Substitutions in a nanobody against a Xanthomonadaceae LEA-2 domain protein

The target is a late embryogenesis abundant protein of the LEA-2 subgroup from Xanthomonadaceae, possibly a single domain of it. The binder is a 121-residue nanobody. Nothing here was measured: every structure and every effect on binding comes from a structure prediction model.

Target: MKHALKLSLAATALALLAACGTGAKRVSPPSAAIQQLTVQANGDWTVDLRLHNFSSVSMRFDSVRLEVSVDEHTAGTLNATPAISIGPTAADVVKVSLKPEGMARIAVADALAGRRSLSYRLQGKVSATPEGASKPREFKVDDRSQLNPAPGLEGVLR

Starting design: QVQLQESGGGLVQPGGSLRLSCAASGRISSITTMSWFRQAPGKEREFVAVATYGGRFTFYADSVQGRFTVSRDDAKNTVYLQMNSLKPEDTAVYYCAIRLSGHSRDSPDYWGQGTQVTVSS

Residues are numbered sequentially along each chain rather than by an antibody scheme, and all substitutions are in the binder.

The starting design lies against a target helix running from about G102 to G114. Framework residues F37 and F47, with V50 and T52 of CDR2, cover its largely nonpolar face, including target I106, A109 and A113. Binder T32 hydrogen bonds to target D110, which binder T33 and R99 also touch. Beside the helix, binder F57 rests on target L112 and E154, and binder F59 on target V39, A41 and G43. Salt bridges join binder R56 to target E154 and binder D62 to target K99. Each trial is compared with the working design, the best one up to that point.

Trial 1. S35T, in CDR1, gives a large predicted loss. The serine only grazes target I106, whereas threonine, with its extra methyl group, packs against it. Meanwhile binder V50 loses target A109, and binder F37 trades target G102 for M103. The methyl may disturb the neighboring packing, but these small shifts do not account for so large a loss. The starting design is retained.

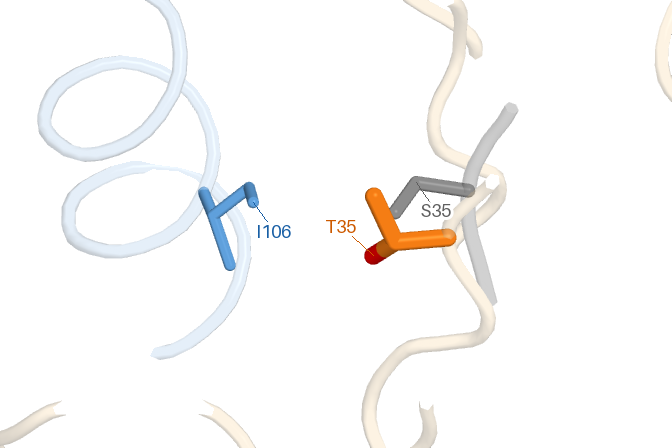
S35T beside target I106, with the old side chain in gray, the new one in orange and target residues in blue. Here and below, any dashes link polar atoms that lie close in one sampled model; some don't hold up in repeat predictions, and the text doesn't count them.

Trial 2. With V50P and R56H in CDR2 and D109L in CDR3, the variant is expected to be a weaker binder. The leucine adds target I106 to the aspartate's contact with M103, a reasonable match of nonpolar groups. However, proline keeps only target A109 of the valine's two partners, and histidine merely brushes target E154, where arginine made a salt bridge. The hydrogen bond from binder T32 to target D110 also disappears. These losses may outweigh the new packing, though no one substitution can be blamed. None is kept.

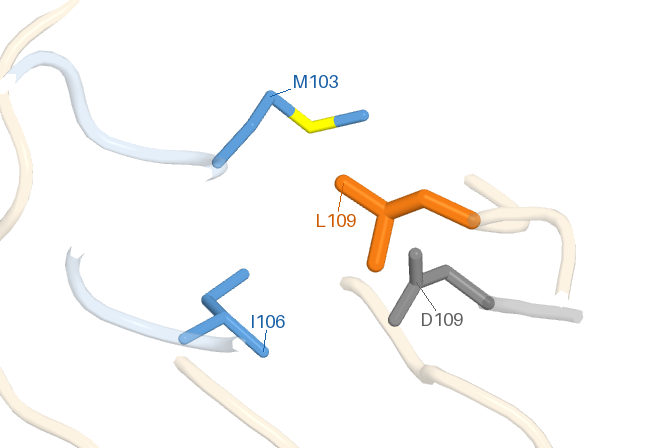
D109L with target M103 and I106.

Trial 3. V50R and F59M together produce a large predicted loss, and the model cannot place the variant reliably. In the working design, V50 sits on target I106 and A109, a poor setting for a long, charged side chain. Methionine also removes the flat ring that lies over target V39, A41 and G43. Either change could be responsible, and both are discarded.

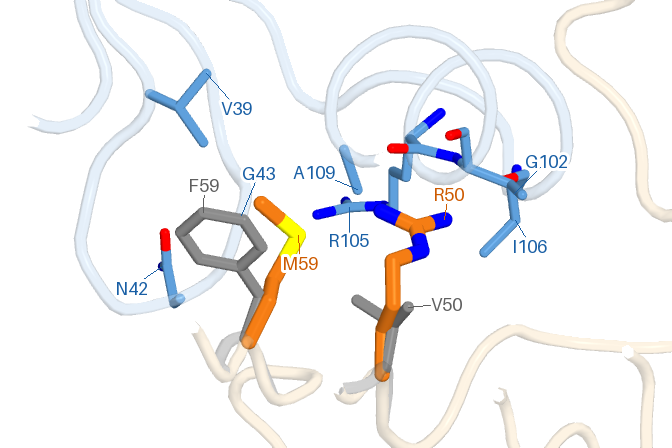
F59M and V50R overlaid on the earlier pose, with target residues including V39, G43, I106 and A109.

Trial 4. Y53R, in CDR2, leaves predicted binding essentially unchanged. The tyrosine has no consistent contact with the target, while the arginine reaches the backbone of target A113 and forms a hydrogen bond. An exposed bond of this kind competes with water, which may be why it adds nothing evident. Y53 stays.

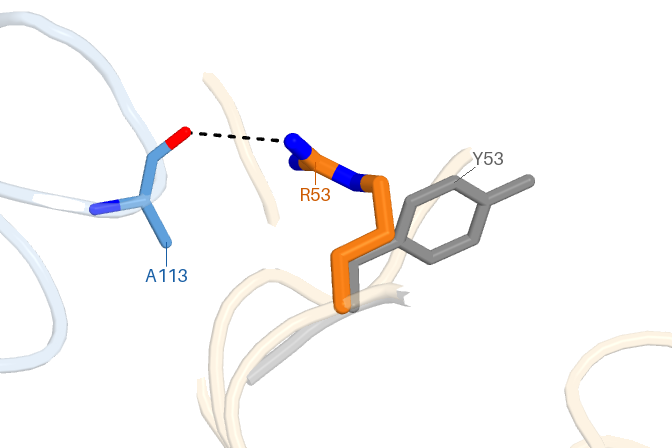
Y53R near target A113.

Trial 5. A predicted gain follows from T32N in CDR1 combined with R105P and P108K in CDR3. Asparagine preserves the threonine's hydrogen bond to target D110. Proline at 105 gives up the arginine's contacts with target D71 and S119, and position 108 has no lasting contact before or after. The contacts therefore offer no clear explanation, although moving a proline could alter the shape of CDR3. All three substitutions enter the working design.

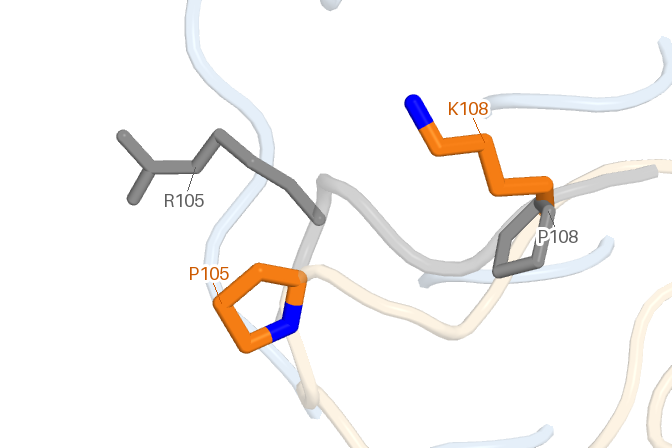
R105P and P108K, with the old binder overlaid on the new pose and no target residue close enough to draw.

Trial 6. The variant carrying F57S and F59Y in CDR2 and L100V in CDR3 is expected to be a weaker binder. F57 packs against target L112, E154 and G155, and the small, polar serine holds none of them. Tyrosine at 59 keeps the phenylalanine's partners, target V39, G43 and A109, while valine at 100 loses a marginal contact with target D110. Removing the ring at 57 is a plausible cause, but it is not tested alone. The working design stands.

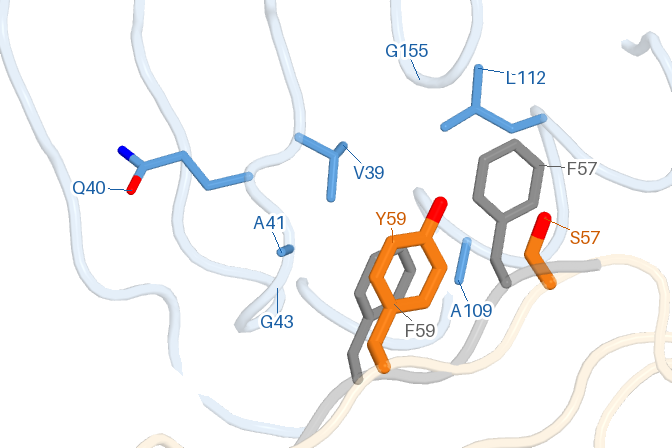
F59Y and F57S with target residues including V39, G43, A109, L112 and G155.

Trial 7. Combining T52D, F59L and R99N brings a large predicted loss, with no dependable binding position. The aspartate puts a charge where threonine meets the methyl groups of target A109 and A113. Leucine replaces the ring at 59, and asparagine cannot reproduce the salt bridge that R99 now makes with target D110. Each is a credible source of harm, and none is carried forward.

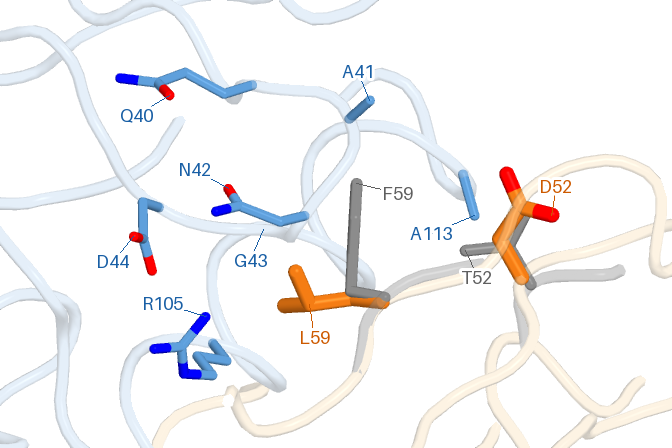
F59L and T52D overlaid on the earlier pose, with target residues including A41, G43, R105 and A113.

Trial 8. S35T, this time paired with T58K in CDR2, gives a predicted gain. Threonine again packs on target I106, while lysine, like the threonine it replaces at 58, only skims target A41. Binder F37 loses target G102, and binder V50 loses target I106. The contacts do not explain the contrast with trial 1. The difference could lie in T58K or in the substitutions from trial 5, so the effect of S35T appears to depend on its context. Both substitutions are kept.

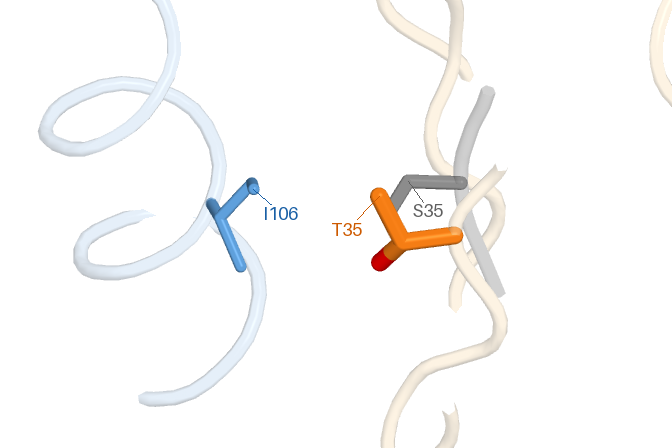
S35T with target I106.

Trial 9. F59Y alone is expected to make a much weaker binder. The tyrosine still covers target V39 and G43 but exchanges A109 for A41. Farther away, binder F47 loses target G102 and I106, and binder F37 loses target M103, although binder D62 gains a hydrogen bond to target N42. Accommodating the added hydroxyl may loosen the framework's hold on the helix. It may also have contributed to the loss in trial 6. F59 is retained.

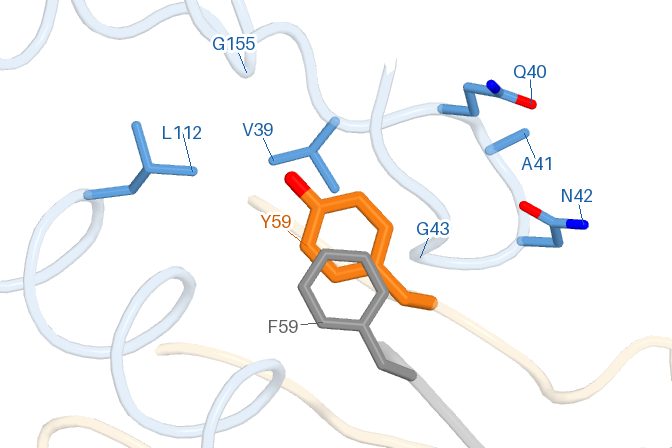
F59Y with target residues including V39, A41, N42 and G43.

Trial 10. T52W causes a large predicted loss, and the model finds no convincing arrangement for the complex. The threonine fits against target A109 and A113, whose short side chains let the binder approach the helix closely. Tryptophan is probably too bulky for that space. T52 remains.

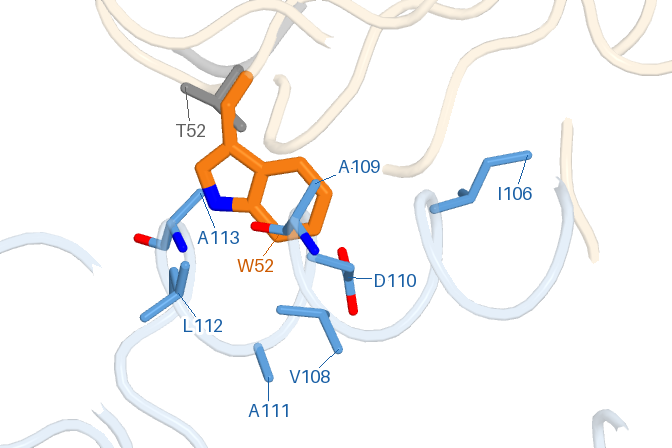
T52W overlaid on the earlier pose, with target I106 and V108 through A113.

Trial 11. With T52D, F57N and F59V, all in CDR2, the variant is expected to be a far weaker binder, and its placement is uncertain. The set brings a charge up to target A109 and A113 and removes both rings that span the surface from target V39 to L112 and G155. The individual effects cannot be separated, but much of the loop's nonpolar packing is presumably gone. The working design is unchanged.

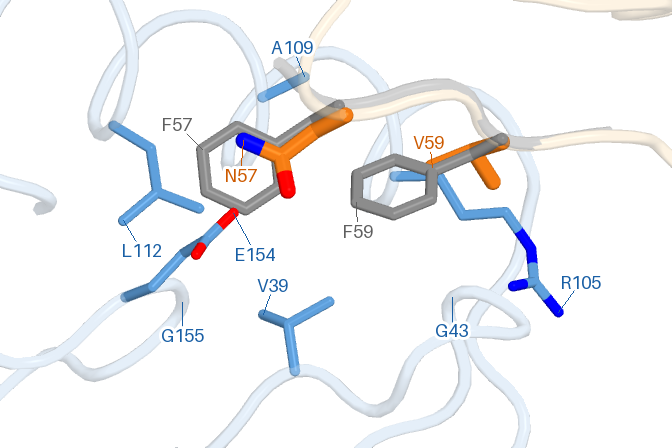
F59V and F57N overlaid on the earlier pose, with target residues including V39, G43, L112 and E154.

Trial 12. R56V in CDR2 and R99Y in CDR3 lead to a large predicted loss. Valine removes a positive charge near target R115 and makes only glancing contact with target E154. Tyrosine hydrogen bonds to target H73 and packs on H73, M103, I106, A107 and D110, but forfeits the arginine's salt bridge to D110. Binder N32 also loses its hydrogen bond to the backbone of that aspartate. The broader packing does not appear to compensate, and both substitutions are dropped.

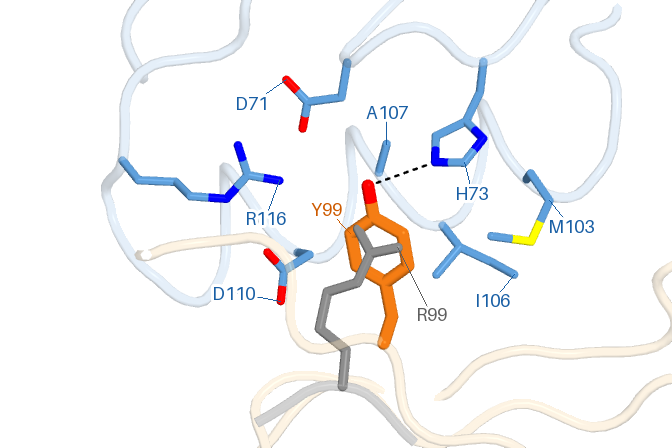
R99Y, with the old binder overlaid on the new pose and target residues including H73, M103, I106 and D110.

Trial 13. R99Y by itself also gives a large predicted loss, so R56V is not needed to explain the previous result. The tyrosine makes the same contacts, and the binder shifts on the target. The salt bridge and the N32 backbone bond to target D110 are again missing, while binder F37 loses target M103 and binder F47 loses target I106. Arginine seems valuable for pairing with D110 and holding the pose, despite the like charge of target R116 nearby. R99 stays.

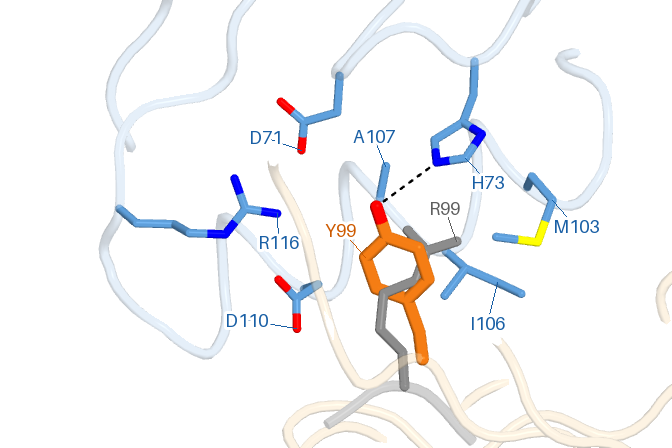
R99Y alone, with the old binder overlaid on the new pose and target residues including H73, I106, D110 and R116.

Trial 14. G55N, in CDR2, is expected to make a stronger binder. Neither residue touches the target consistently, so the contacts do not explain the result. Asparagine suits many of the turn conformations that glycine adopts and is less flexible, so it may steady the loop. G55N joins the working design.

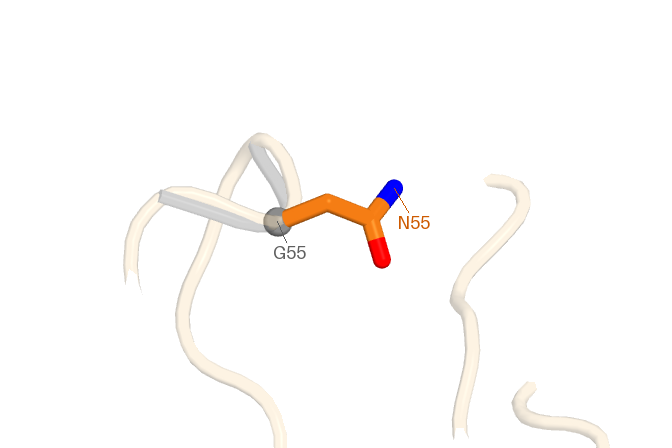
G55N, with no target residue close enough to draw.

Trial 15. P105Q results in a predicted loss. In the current working design, the proline packs against target R116, whereas glutamine finds no stable partner. Losing that contact, or the restraint that proline places on CDR3, could account for the change. P105 is kept.

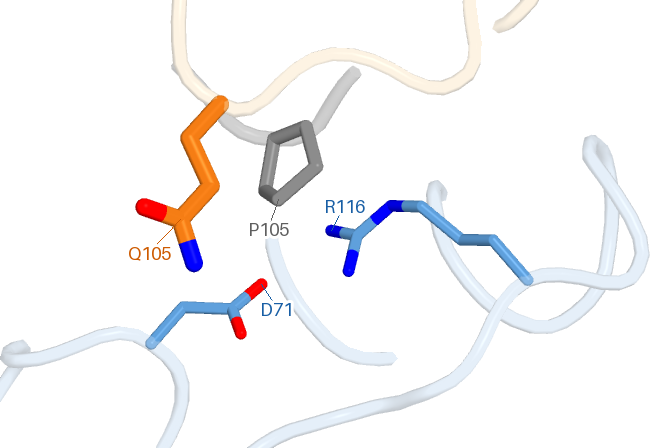
P105Q with target D71 and R116.

The best design overall is the one from trial 14, carrying T32N, S35T, G55N, T58K, R105P and P108K. It shows a large predicted gain over the start, and its interface is modelled with confidence.

Final design: QVQLQESGGGLVQPGGSLRLSCAASGRISSINTMTWFRQAPGKEREFVAVATYGNRFKFYADSVQGRFTVSRDDAKNTVYLQMNSLKPEDTAVYYCAIRLSGHSPDSKDYWGQGTQVTVSS

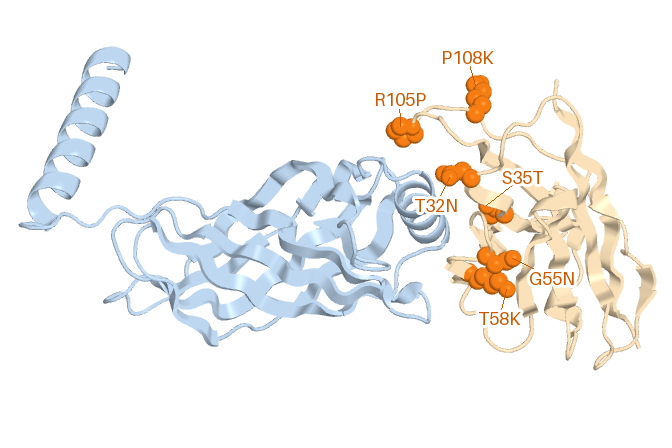
The final complex, with the target in pale blue, the binder in pale orange and the side chains that differ from the start as orange spheres.

For this target, the predictions favor a close, mostly nonpolar fit along the helix. Binder F37 and F47 cover the stretch from target G102 to I106, and the compact, uncharged V50 and T52 meet target A109 and A113. Phenylalanines at 57 and 59 extend the interface to target L112, G155, V39 and G43, and even an added hydroxyl at 59 is disfavored.

Around this core, the predictions favor polar partners for target D110: arginine at 99 for a salt bridge, and asparagine at 32, which bonds to its side chain and backbone. In the final model, binder R56 pairs with target E154, and binder D62 with target K99 and R105. At the edges, asparagine is preferred to glycine at 55, and proline to glutamine at 105. N32, T35, K58 and K108 are supported only in combination.

The changes to avoid are bulk at 52, tyrosine at 59 or 99 and, on the weaker evidence of combined substitutions, charge at 50 or 52 and loss of either CDR2 phenylalanine ring. New contacts are not expected to help when they come at the cost of the helix packing or the bonds to target D110.